The binder covers a patch of a pirin family protein from Actinomycetes where several strands meet loops carrying aromatic and charged side chains. Every structure and outcome here comes from computation, with no affinity measured.

Target sequence: MIRADERNETRRDGITTRHSFSYGDHYDPDNVAFGPLRAVNEERLDPGAGYASHQHSDVEIVTWVLDGALAHEDSTGTRGVIRPSEVQHVSARTAVEHTERNASETEPLRFLQMMVAPSADELADPDPGAPTYRQWDLQGARGYLLDVLRLRDGVTLHAALLDVGDVVALPEDGLVYLQVTRGSVDVAGTVLDAGDAVRASSAGPLGVKALASSEILAWHFAEPAPAPNQEHP

Starting minibinder, 74 residues: SKFTKQEARDIKFHADSVYDNPQQGMSLDKLSTEIIEDLIDLAGYLADEAVVEANREYQEEMQEVLEEELEARQ

Each variant makes one or more swaps in the parent, the best binder so far. Swaps carry forward only when a variant becomes the new parent.

## Variant 1: V18Y

Problem: Val18, in the binder's first helix, rests against target Gly24. What does V18Y do?

Solution: Predicted affinity decreases sharply, and no reliable pose emerges. A tyrosine ring may be too large so near the target's backbone.

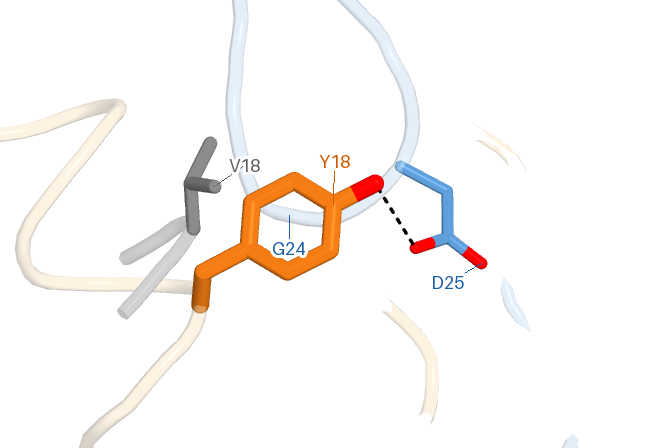
V18Y beside target Gly24 and Asp25, with the old side chain gray, the new one orange and the target's residues blue. Each close-up shows one of several predicted models, with close polar atoms joined by dashes; some don't hold up in repeat predictions, and the text doesn't count them.

## Variant 2: F13H+S17H+M26W+I35L

Problem: Binder Phe13 touches target Arg38, Val59 and Ala117, while Ser17 meets target Tyr23 and hydrogen-bonds to Gly24's backbone. Met26 and Ile35 contact target Arg12 and Tyr27, respectively. How does F13H+S17H+M26W+I35L fare?

Solution: The set is predicted to be strongly deleterious. The binder's placement is uncertain, and no single swap can be blamed.

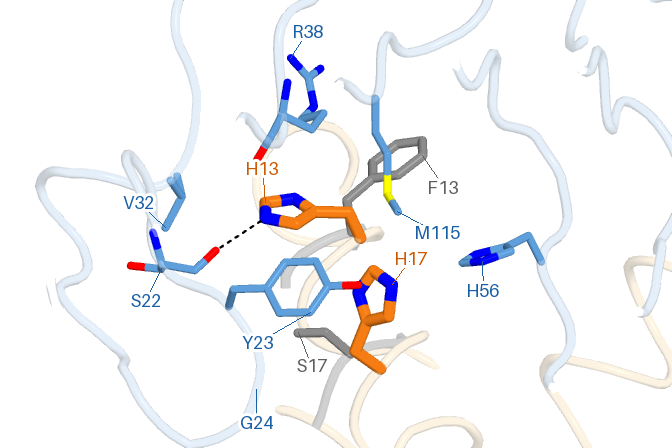
F13H and S17H near target Tyr23, Gly24 and Arg38.

## Variant 3: K12Y

Problem: Lys12, in the first helix, hydrogen-bonds to the backbone of target Ser57. What follows from K12Y?

Solution: The swap is expected to hurt. No dependable pose shows why, but a rigid ring may be unable to reproduce lysine's flexible reach.

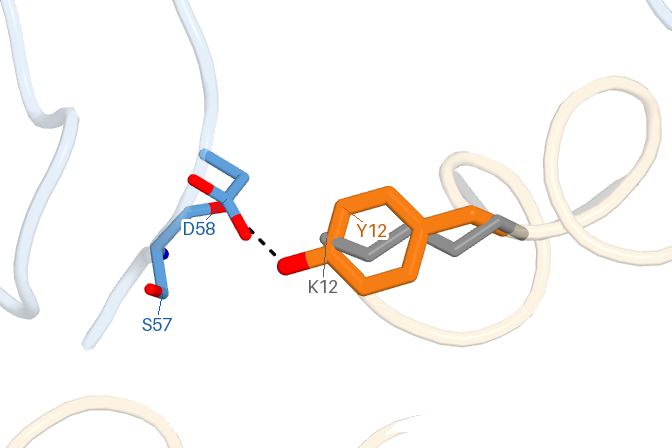
K12Y beside target Ser57 and Asp58.

## Variant 4: D10M

Problem: Asp10, on the same helix, touches target Ala33 and forms a salt bridge with Arg38. How does D10M compare?

Solution: Predicted binding is greatly reduced. The complex cannot be modelled with confidence, though losing the charge pair is a likely cause.

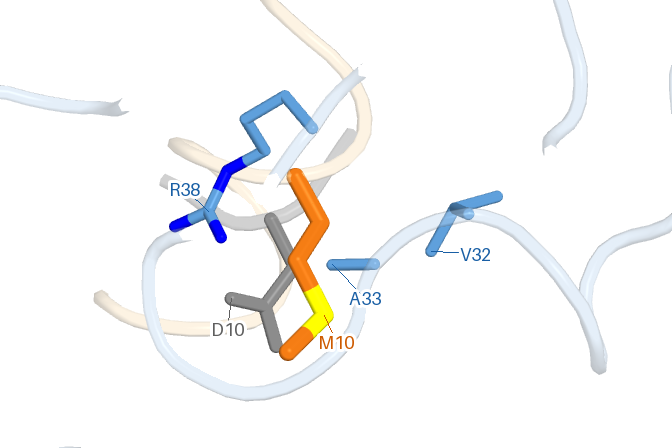
D10M near target Val32, Ala33 and Arg38.

## Variant 5: M26Q

Problem: Met26, in a binder loop, lies against target Arg12. What happens with M26Q?

Solution: This is expected to reduce affinity. Gln26 makes no lasting target contact, perhaps because its polar amide suits arginine's hydrocarbon stem less well than methionine does.

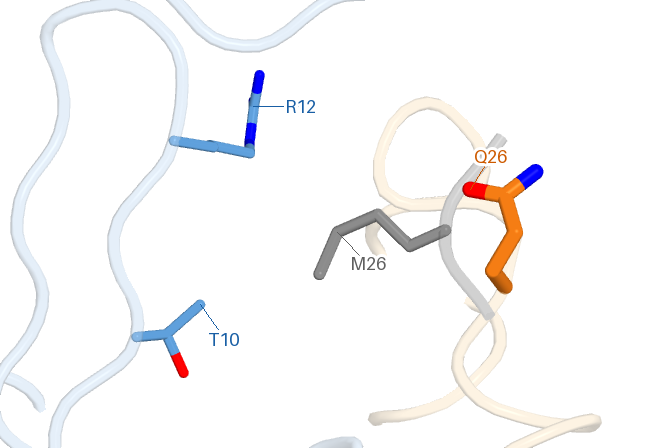
M26Q beside target Thr10 and Arg12.

## Variant 6: H14F

Problem: His14, in the first helix, sits against target Ser22, Tyr23 and Tyr27 and hydrogen-bonds to the backbones of Gly24 and His26. What does H14F bring?

Solution: Predicted binding is improved, making this the new parent. Phe14 keeps the packing without the hydrogen bonds, suggesting that these tyrosines favor a more hydrophobic ring. Elsewhere, binder Gln24 gains a hydrogen bond to target Arg12, while binder Val18 eases off target Gly24.

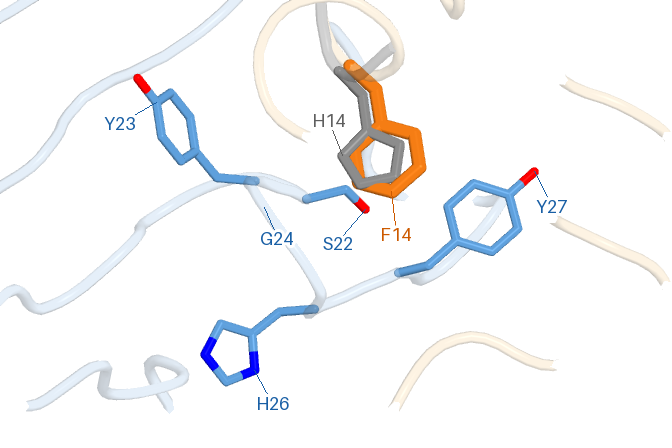
H14F among target Ser22, Tyr23, Gly24, His26 and Tyr27.

## Variant 7: Q24R

Problem: The binder's loop residue Gln24 hydrogen-bonds to target Arg12 and to the backbone of Ala52, which it also leans against. How does Q24R fare?

Solution: Predicted affinity decreases. Binder Arg24 instead contacts target Tyr51 and His54, hydrogen-bonding to the latter. Repulsion from target Arg12 may drive this exchange of partners.

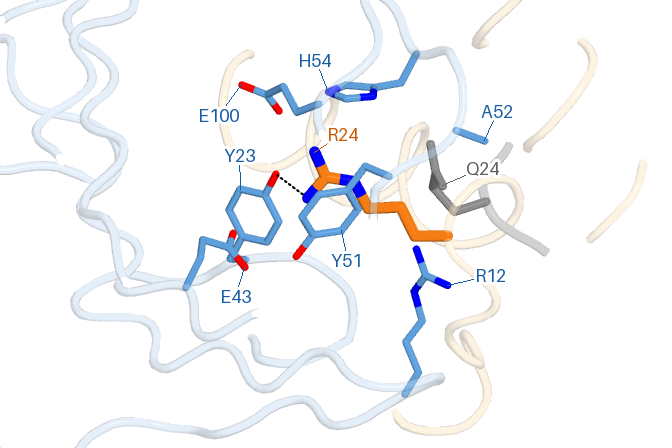
Q24R near target Arg12, Tyr51, Ala52 and His54.

## Variant 8: R9E

Problem: Arg9, in the first helix, touches target Ala120. What does reversing its charge with R9E do?

Solution: The swap is predicted to be neutral, so the parent stays. Glu9 only grazes target Arg38, and binder Phe13 adds a contact with target Asp58. Charge here seems to matter little.

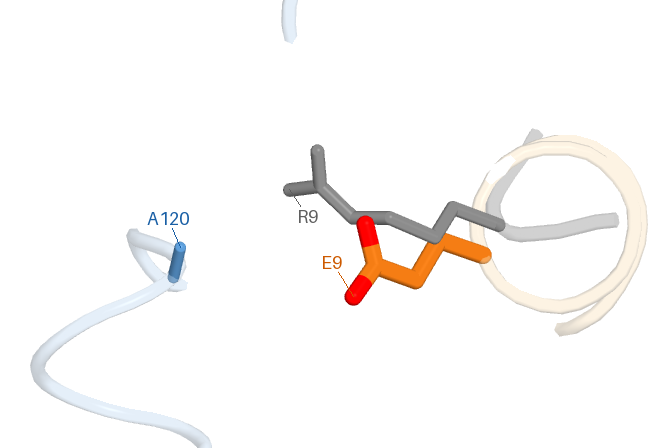
R9E beside target Ala120.

## Variant 9: R9K+F13W+V18N+L31W

Problem: Binder Arg9 meets target Ala120, and Phe13 contacts target Arg38, Val59, Ala117 and Pro118. Val18 brushes target Gly24, while Leu31 rests on target Asp25. What comes of R9K+F13W+V18N+L31W?

Solution: Together they are expected to hurt badly, and no trustworthy pose results. Tryptophan might crowd position 13, but its effect is not isolated.

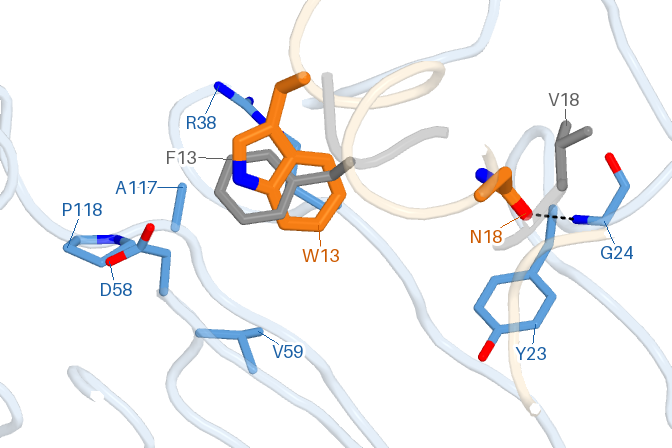
F13W and V18N near target Gly24, Arg38 and Val59.

## Variant 10: S17D+M26D+L31K+V51F

Problem: Binder Ser17 engages target Tyr23 and Gly24. Loop residues Met26, Leu31 and Val51 touch target Arg12, Asp25 and Pro126, respectively. How does S17D+M26D+L31K+V51F compare?

Solution: Predicted affinity decreases steeply, leaving the pose unresolved. Putting charges at three packing positions could be costly, though Phe51 may also contribute.

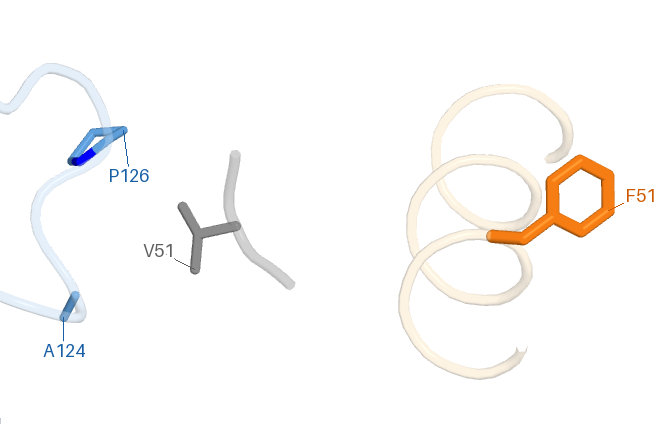
V51F near target Ala124 and Pro126, with the variant overlaid on the parent's pose.

## Variant 11: D10Y+V18Q+L31K+N55Y

Problem: Binder Asp10 pairs with target Arg38, Val18 skims target Gly24, and Leu31 touches target Asp25. Asn55, in the third helix, hydrogen-bonds to target Asp58. What about D10Y+V18Q+L31K+N55Y?

Solution: The combination is predicted to be highly deleterious, with no clear binding arrangement. As with D10M, the missing salt bridge is a suspect, but three other swaps accompany it.

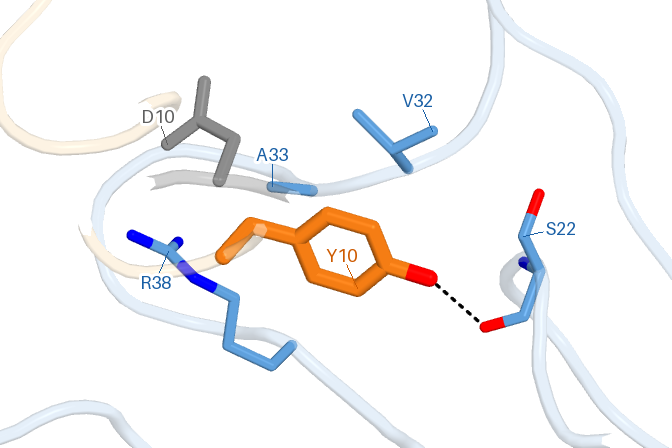
D10Y near target Val32, Ala33 and Arg38.

## Variant 12: D16Q

Problem: Asp16, in the binder's first helix, has no consistent target contact. Does D16Q matter?

Solution: It is expected to enhance affinity, and joins H14F in the parent. Gln16 hydrogen-bonds to the backbone of target Ser57. Binder Lys12 gains a salt bridge with target Asp58, while Val51 and Tyr58 pick up target Ala124 and His56, respectively. Longer reach and less negative charge near Asp58 may both help.

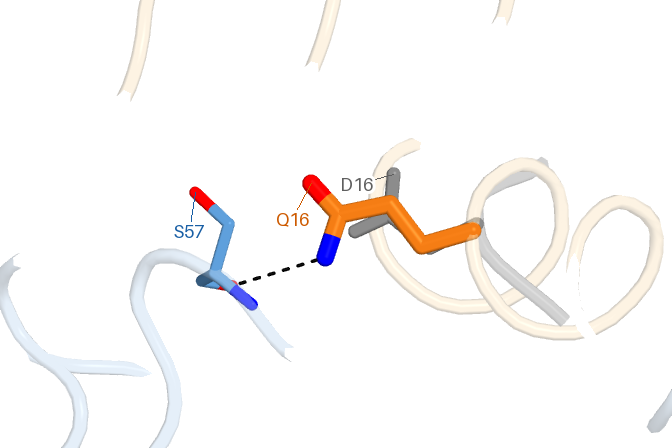
D16Q beside target Ser57.

## Variant 13: F13D

Problem: Binder Phe13 now nestles among target Tyr23, Arg38, Ala39, Val59 and Met115. What is the effect of F13D?

Solution: Predicted binding is severely reduced, and the binder cannot be placed reliably. A small, charged aspartate probably cannot fill this largely hydrophobic site, even with an arginine nearby.

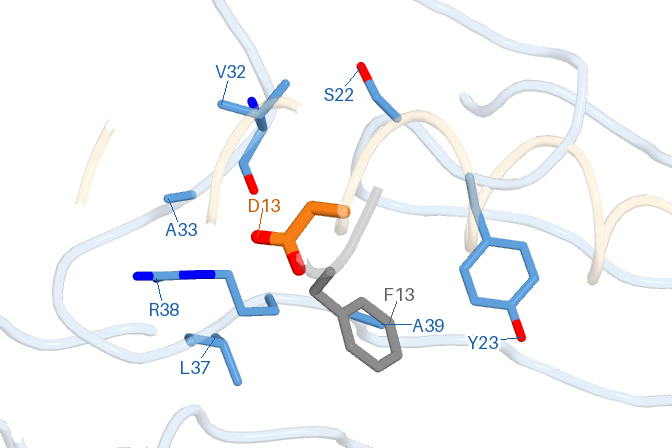
F13D overlaid on the parent's pose, near target Tyr23, Arg38 and Ala39.

## Variant 14: M26I+K30A+L31I+V52F

Problem: In the binder's loops, Met26 touches target Arg12, Lys30 and Leu31 meet target Asp25, and Val52 contacts target Thr94, Pro126 and Pro128. How does M26I+K30A+L31I+V52F fare?

Solution: The set is expected to reduce affinity. The first three positions keep their partners, and Phe52 meets target Thr94, Ala124, Asp125 and Pro126. Binder Asn21 gains a hydrogen bond to target Asp25, but Val51 loses target Ala124 and Pro126. The new ring may displace its neighbor, although no variant tests it alone.

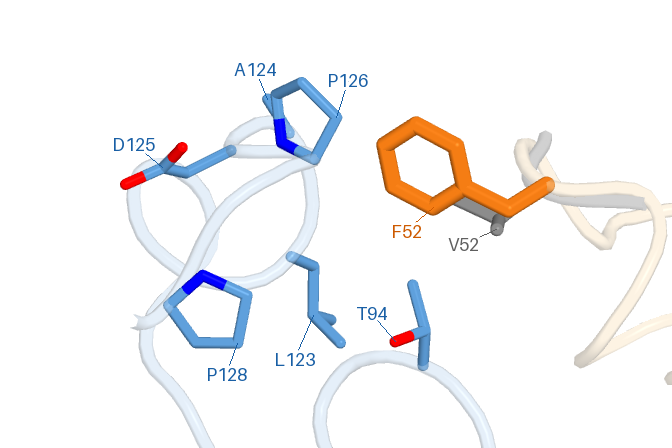
V52F among target Thr94, Ala124, Asp125 and Pro126.

## Variant 15: K2R+I11R+F14W+D41Y

Problem: Binder Phe14 lies against target Ser22, Tyr23 and Tyr27. Lys2 in a loop, Ile11 in the first helix and Asp41 in the second have no stable target partners. What does K2R+I11R+F14W+D41Y do?

Solution: Predicted affinity increases, and all four swaps are kept. Arg11 hydrogen-bonds to target Tyr27 and Pro29's backbone, and touches Val32. Trp14 retains the packing and restores a hydrogen bond to target Gly24's backbone. Arg2 and Tyr41 make no persistent contact.

Binder Pro22 also settles against target Tyr23, Tyr51 and His54, while binder Gln23 and Gln24 shed some contacts. Arg11 and Trp14 are plausible contributors, but their effects cannot be separated.

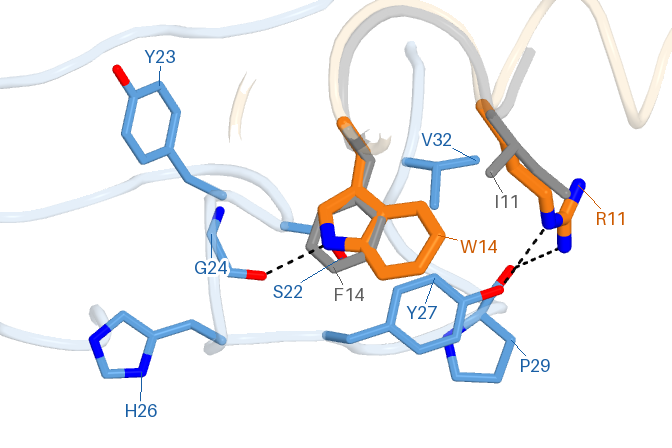
F14W and I11R near target Tyr23, Gly24, Tyr27, Pro29 and Val32.

## What this target wants

The best design is variant 15, carrying K2R+I11R+H14W+D16Q+D41Y relative to the start, over which its predicted binding is greatly improved.

Final sequence: SRFTKQEARDRKFWAQSVYDNPQQGMSLDKLSTEIIEDLIYLAGYLADEAVVEANREYQEEMQEVLEEELEARQ

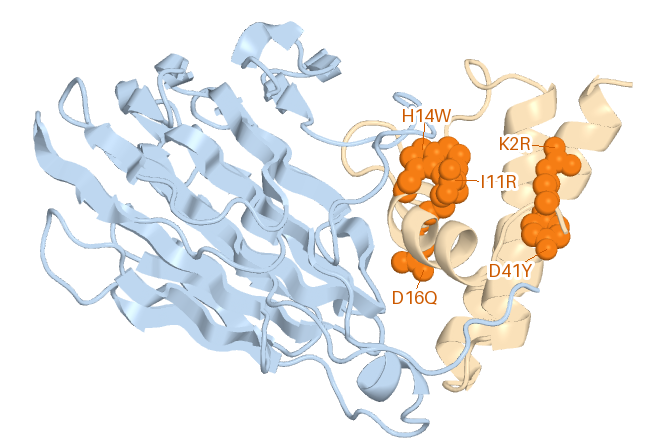
The final complex, with the target pale blue, the binder pale orange and side chains changed from the start as orange spheres.

The predictions favor a first helix with two central aromatics: phenylalanine at 13 against target Val59 and Met115, and a hydrophobic ring at 14 against target Tyr23 and Tyr27. Phenylalanine at 14 is expected to help on its own, while tryptophan there and arginine at 11 are supported only as part of a set.

Around that core, they favor matched polar groups: Asp10 for target Arg38, Lys12 for target Asp58, and Gln16 for the backbone of target Ser57. In the binder's loops, they prefer glutamine to arginine at 24 and methionine to glutamine at 26, and more tentatively support valines at 51 and 52.

They argue against removing the acid at 10, placing an acid at 13, or putting tyrosine at 12 or 18.